A leucine ends the chain of UPF0250 protein COSY_0496 from Vesicomyosocius okutanii subsp. Calyptogena okutanii, offering a hydrophobic side chain at the tip of a strand. With nearby strands and loops, it formed the site for a 78-residue minibinder.

Target sequence: MITVNSTSETLFNFPCDYSIKIFGKNCEKFQNTICTIVERHTHKLNPNKITKKHSSKGNYVSFSIRIIANSRIQLDSINQDLKNCNLVSYVL

Starting binder: SLLRQLLSMLEEAFPDNKKIQKIVKKYKKRSADENKNISNLLSEVFQVIKNDKKFAKEFKKIFKKLGMPKLIYFYFDQ

Computed backbone of the complex, before any changes:
Amino acid sequence: MITVNSTSETLFNFPCDYSIKIFGKNCEKFQNTICTIVERHTHKLNPNKITKKHSSKGNYVSFSIRIIANSRIQLDSINQDLKNCNLVSYVL
Amino acid sequence: SLLRQLLSMLEEAFPDNKKIQKIVKKYKKRSADENKNISNLLSEVFQVIKNDKKFAKEFKKIFKKLGMPKLIYFYFDQ
Repeated sequence: MITVNSTSETLFNFPCDYSIKIFGKNCEKFQNTICTIVERHTHKLNPNKITKKHSSKGNYVSFSIRIIANSRIQLDSINQDLKNCNLVSYVL
Repeated sequence: SLLRQLLSMLEEAFPDNKKIQKIVKKYKKRSADENKNISNLLSEVFQVIKNDKKFAKEFKKIFKKLGMPKLIYFYFDQ
């Protein structure tokens, strides 16, 4: 049964597929740094679940990291650690 | 939800742009994988507006209102 928090706009049924989108400047250490952060809170990431996109001139990148999320606490911890990373401009 | 906020803002900002309104309708039907849908929505809208200075300015305002002004750098790559 799906639980709705009043007229809540957010509902998770854990475990679930979750896509983390991370944006930042294009630099050599970016991928390893964000993968290390995410792996603190989940198992080793499968390279097939990581995609990278470059901005038109290549100065910026976005990464999509697909995980199986097990709890809201896990997701919040990942989000907080990514936001505290100085290489990261924004996290979806 | 952030997706619903974004769709509402796009609909309001570009009321006479038929391509953007069609994109908005398409994504209003989406319910799963919100972050992927947000990313795809932004990319589709950007492709419509990138060559029109007035529309690009409106698109940048949306990023600022949502508290994500650094996404401007990714899409516009100044």

The structures and binding effects described here, however plausible, were computed rather than measured. All changes were made in the binder, each set on the best version so far, called the working design.

## Design 1: E12K, Y73N, F74Y

Binder Glu12 had no lasting contact, Tyr73 leaned on target Tyr60, and Phe74 lay among target Phe23, His54, Ser55 and Tyr60 to Ser62. Predicted binding after these changes was on par with that of the starting design, which was retained. Asn73 still met Tyr60, and Tyr74 added a hydrogen bond to target Ser62, apparently preserving the original fit.

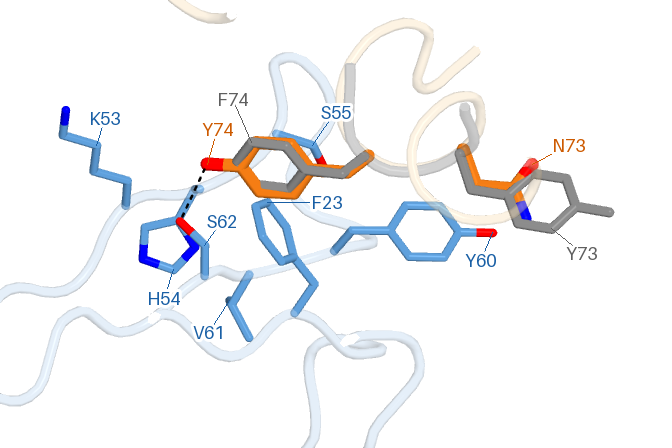
F74Y and Y73N near target Phe23, Tyr60 and Ser62, with old side chains gray, new ones orange and target residues blue. Dashes in these pictures mark polar contacts in a single prediction; the text follows the consensus of the predictions, so the two can differ.

## Design 2: K36Q, Y73N, F74Y

The same helix 5 changes accompanied replacement of binder Lys36, which sat in helix 3 near the like charge of target Arg66. This variant's predicted engagement with the target intensified, and it became the working design. Gln36 lay against target Lys21 and hydrogen-bonded to it. Since Y73N and F74Y had brought no gain alongside E12K, relief of charge repulsion was a likely contributor.

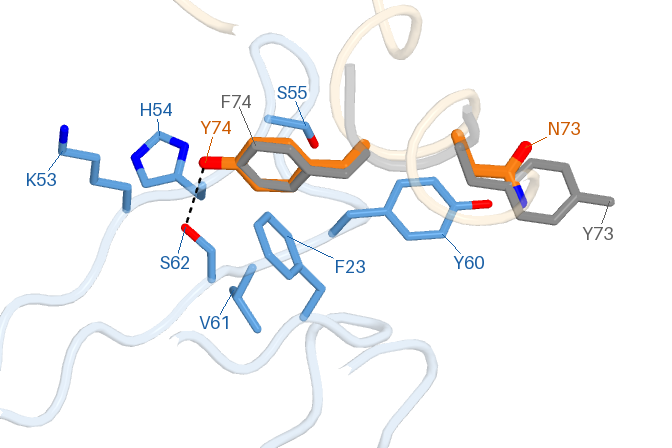
F74Y and Y73N beside target Phe23, Tyr60 and Ser62.

## Design 3: Q36E, N73Y, Y74F

Binder Gln36, the partner of target Lys21, became an acid, while positions 73 and 74 reverted beside target Tyr60. With these changes, the binder was predicted to grip about the same, and they were not kept. Glu36 formed salt bridges with target Lys21 and Arg66. This variant differed from the start only at position 36, suggesting that removing the lysine mattered more than the helix 5 changes.

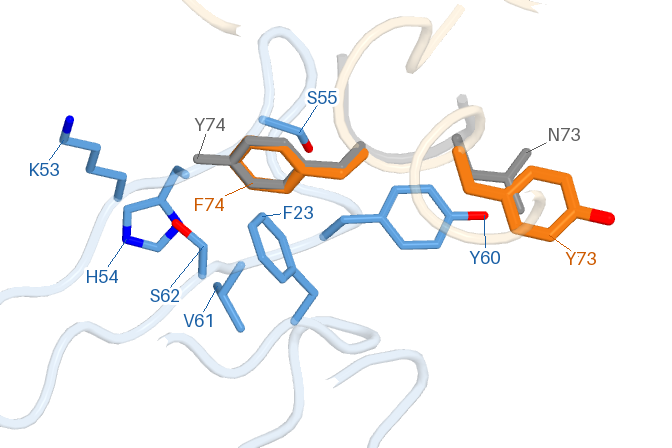
Y74F and N73Y beside target Phe23, Tyr60 and Ser62.

## Design 4: M68V, N73F, Y74E

Binder Met68 had rested on target Tyr90, Asn73 on Tyr60, and Tyr74 on the patch around Phe23. For predicted binding, the combination was severely detrimental. The binder sat differently: Val68 only grazed Tyr90, Phe73 found no stable partner, and Glu74 left Phe23 and paired with target Lys57. A salt bridge probably could not repay the lost hydrophobic packing.

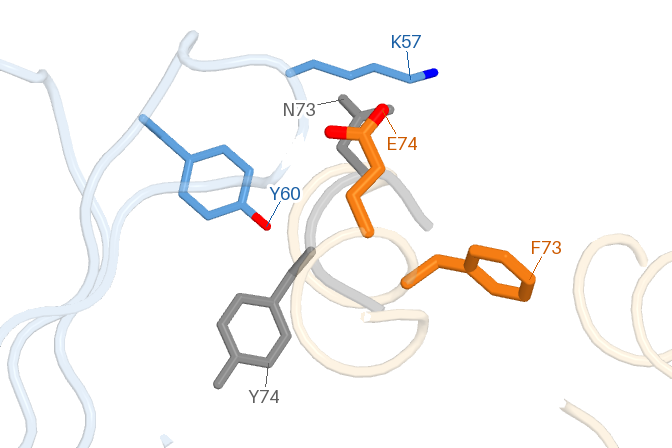
Y74E and N73F near target Lys57 and Tyr60, with the old binder laid onto the new pose.

## Design 5: N35W, Y74T

Binder Asn35 had hydrogen-bonded to target Tyr18 and the backbone of Ser19 and Leu92, while Tyr74 covered target Phe23 and Tyr60. The computed verdict was a large loss in affinity. No reliable placement emerged, so the cause was uncertain, though disturbing separate anchors together could account for it.

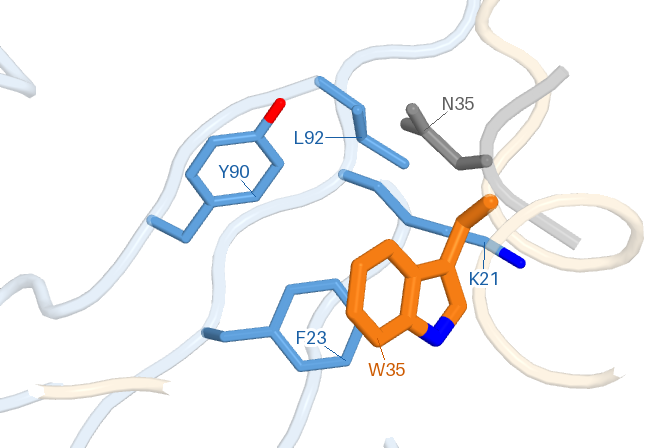
N35W near target Lys21, Phe23, Tyr90 and Leu92, with the old binder superimposed on the new pose.

## Design 6: I38F, D77L

Binder Ile38 had touched target Leu92, and Asp77 had hydrogen-bonded along the target loop from Ser55 to Asn59. Predicted binding afterward was far worse than that of the working design. The binder could not be placed with confidence. Leucine cannot accept the loop's hydrogen bonds through its side chain, a plausible cause, although the bulkier Phe38 may also have interfered.

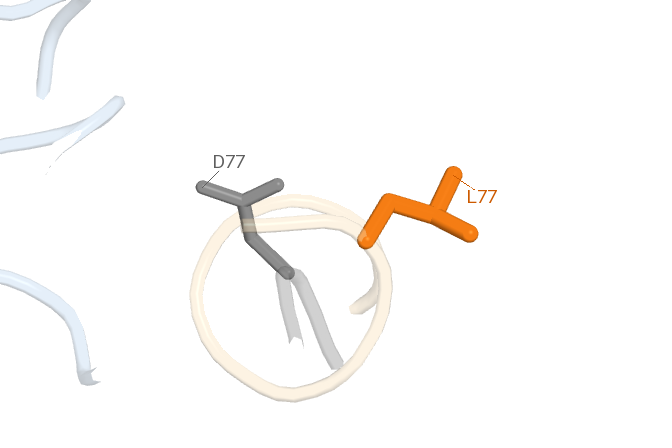
D77L, with the old binder laid onto the new pose and no target residue close enough to draw.

## Design 7: N17S, D33F, F55K

Of these binder residues, only Asp33, in a loop, had a steady contact, a hydrogen bond to target Ser19. The variant's modelled engagement strengthened, and it became the working design. The binder shifted, Phe33 settled against target Asp17 and Tyr18, and Gln36 took up bonding to Ser19. Removing an acid near Asp17 may have helped, but the changes outside the interface could equally have contributed.

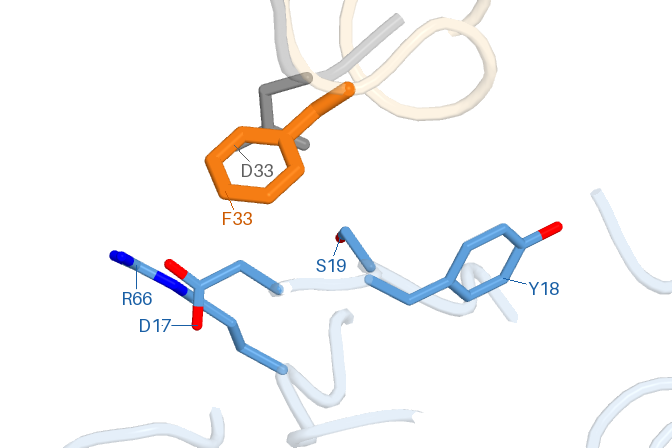
D33F beside target Asp17, Tyr18, Ser19 and Arg66.

## Design 8: N35L, K70S, D77W

Binder Asn35 had bonded to the target backbone at Ser19 and Leu92, Lys70 had touched target Ser89, and Asp77 had held the Ser55 loop. With these replacements, the binder was expected to grip far worse. It found no dependable position, plausibly because hydrophobic side chains could not reproduce the polar anchoring at 35 and 77.

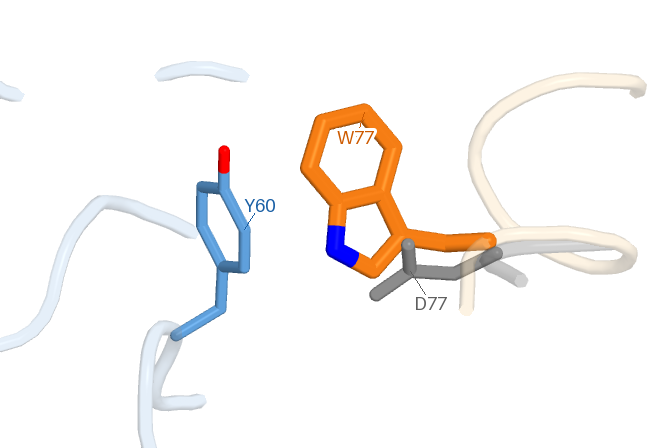
D77W near target Tyr60, with the old binder overlaid on the new pose.

## Design 9: K70N, Y74M, Q78Y

Binder Lys70 had met target Ser89, Tyr74 the Phe23 patch, and the backbone of Gln78 target Lys57. As far as predicted binding went, the set was strongly detrimental. Positions 70 and 78 kept their contacts. Met74 covered much the same surface but lacked the bond to target Ser62, and binder Leu71 lost target Tyr90. Phenylalanine had managed without that bond, so the missing flat, rigid ring was a likelier cause.

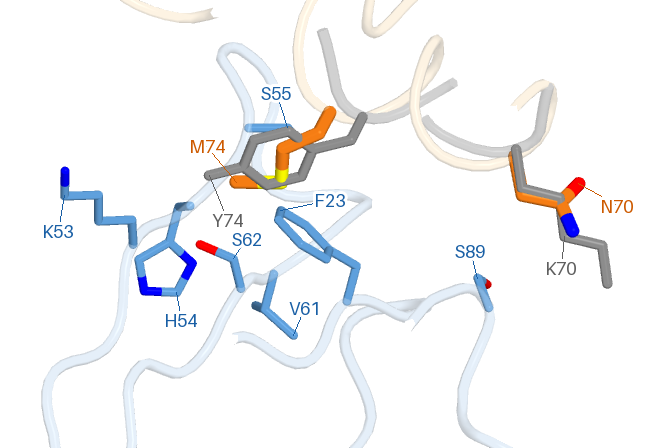
Y74M and K70N near target Phe23, Ser62 and Ser89.

## Design 10: P15S, K55F

Neither binder Pro15, in a loop, nor Lys55, in helix 4, had touched the target consistently. The prediction read as a probable loss in affinity, and the working design stood. Neither replacement gained a steady partner, and the contacts did not explain the result.

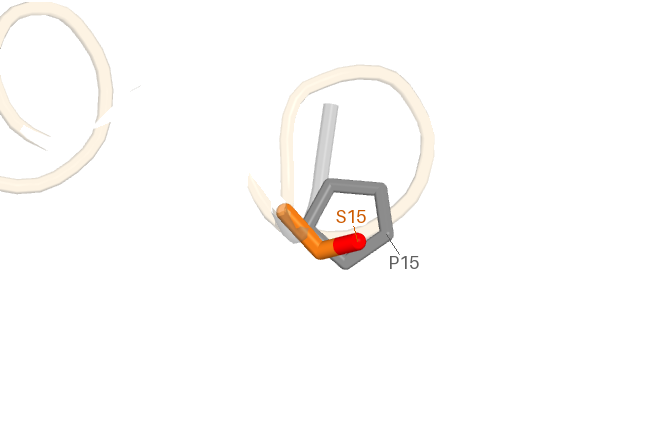
P15S, with no target residue near enough to draw.

## Design 11: N35W, K70L

Binder Asn35 had bridged the backbone of target Ser19 and Leu92, while Lys70 lay on target Ser89. Computed binding after these changes fell far below that of the working design. The binder shifted, and Trp35 lay instead against target Ser6 to Ser8 and Phe12. Leu70 kept Ser89 and added target Tyr90, making the lost asparagine bridge the more likely cause.

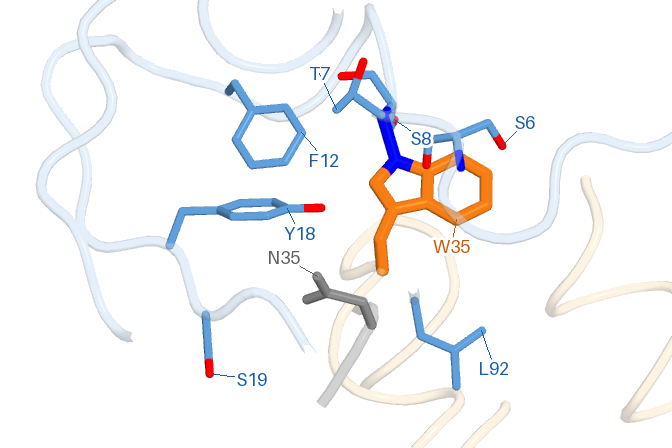
N35W among target Ser6, Phe12, Ser19 and Leu92.

## Design 12: G67L, M68I, D77L

Binder Gly67 had brushed target Tyr90, Met68 had pressed against it, and Asp77 had bonded to the target's Ser55 loop. This variant's predicted engagement faded sharply, and no trustworthy arrangement was found. Losing the aspartate was again a plausible reason, though replacing a flexible glycine could also have strained the binder's loop.

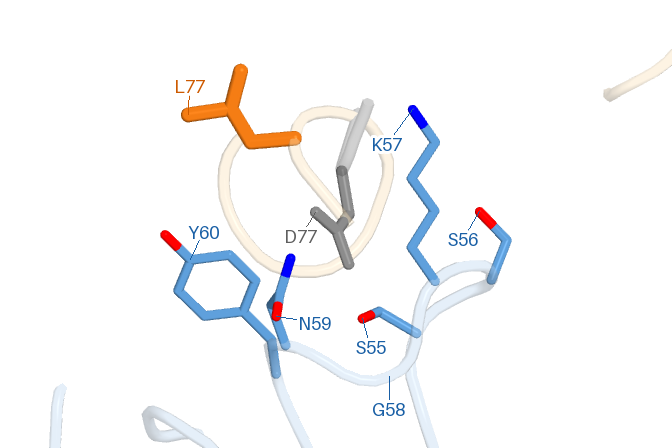
D77L beside target Ser55 through Tyr60.

## Design 13: F33K, S39V, Q78W

Binder Phe33 had rested on target Asp17 and Tyr18, Ser39 had hydrogen-bonded to target Lys21, and the Gln78 backbone to target Lys57. With these changes, the modelled grip was about the same, and they were set aside. Lys33 had no steady partner, Val39 touched target Lys21 and Leu92, and Trp78 kept the backbone bond. As the binder shifted, its Leu2 gained bonds to target Thr7, perhaps offsetting the losses.

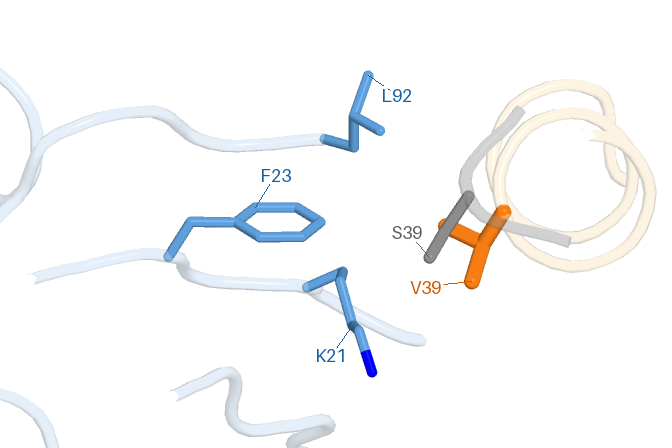
S39V near target Lys21, Phe23 and Leu92.

## Design 14: R4V, S31P

Binder Arg4, in helix 1, had leaned on target Val4, while the loop residue Ser31 had no lasting contact. For predicted binding, the pair was beneficial, and both entered the working design. The binder shifted, bringing its new valine onto target Thr7 and Asn35 against target Tyr18. Pro31 made no steady contact but may have stiffened the loop before helix 3. Neither change was tested alone.

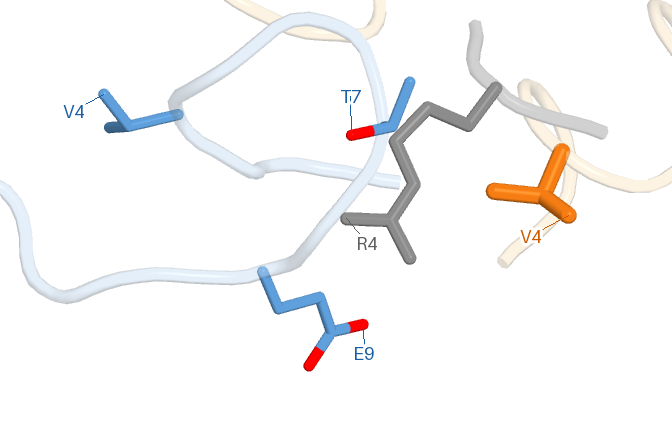
R4V near target Val4, Thr7 and Glu9.

## Design 15: K28A, A32G, E34Y

Binder Lys28 had skimmed target Ser6 and Thr7, Ala32 had paired backbones with target Asn5, and Glu34 had hydrogen-bonded to target Thr3. The calculation pointed to a large loss in affinity. Those contacts vanished as Gly32 and Tyr34 moved toward target Thr10, and binder Phe33 and Asn35 stopped packing against target Tyr18. The changes probably loosened the hold on the target's N-terminal segment.

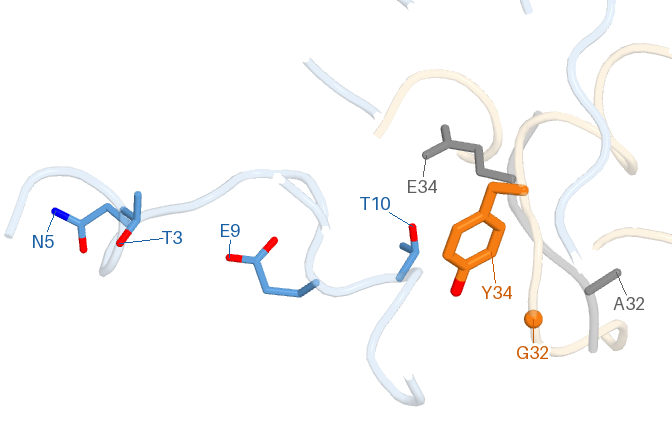
E34Y and A32G near target Thr3, Asn5, Glu9 and Thr10.

## What the predictions favored

Design 14 was the best overall, with a confidently modelled interface and predicted binding far better than at the start. It carried R4V, N17S, S31P, D33F, K36Q, F55K, Y73N and F74Y.

Final binder: SLLVQLLSMLEEAFPDSKKIQKIVKKYKKRPAFENQNISNLLSEVFQVIKNDKKKAKEFKKIFKKLGMPKLINYYFDQ

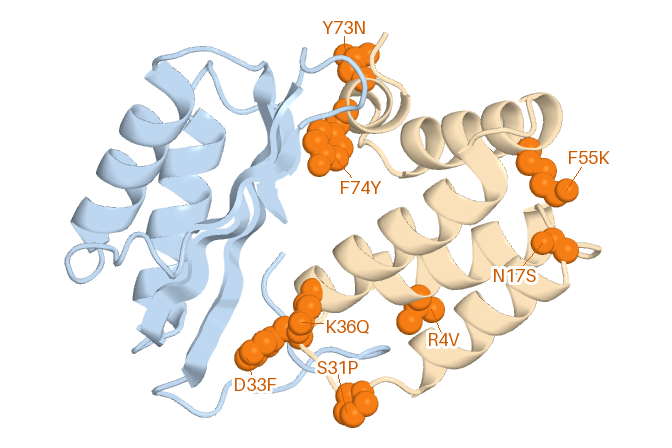
The final complex, with the target pale blue, the binder pale orange and side chains that differ from the start as orange spheres.

The predictions favored a binder anchored by a small amide at 35, bonding to the backbone of target Ser19 and Leu92; an aromatic ring at 74, against target Phe23 and Tyr60; and aspartate at 77, in the target's Ser55 loop. Near target Lys21 and Arg66, they preferred glutamine or glutamate to lysine at binder position 36. Hydrophobic support came from binder Ile38 on target Leu92 and from Met68 and Leu71 on target Tyr90, while helix 1 and binder residues 32 to 34 held the target's N-terminal segment.

The choices to avoid were hydrophobic side chains at 35 or 77, nonaromatic ones at 74, and disruption around 32 and 34. Each accompanied a large predicted loss, though always together with other changes, so their individual importance remained an inference.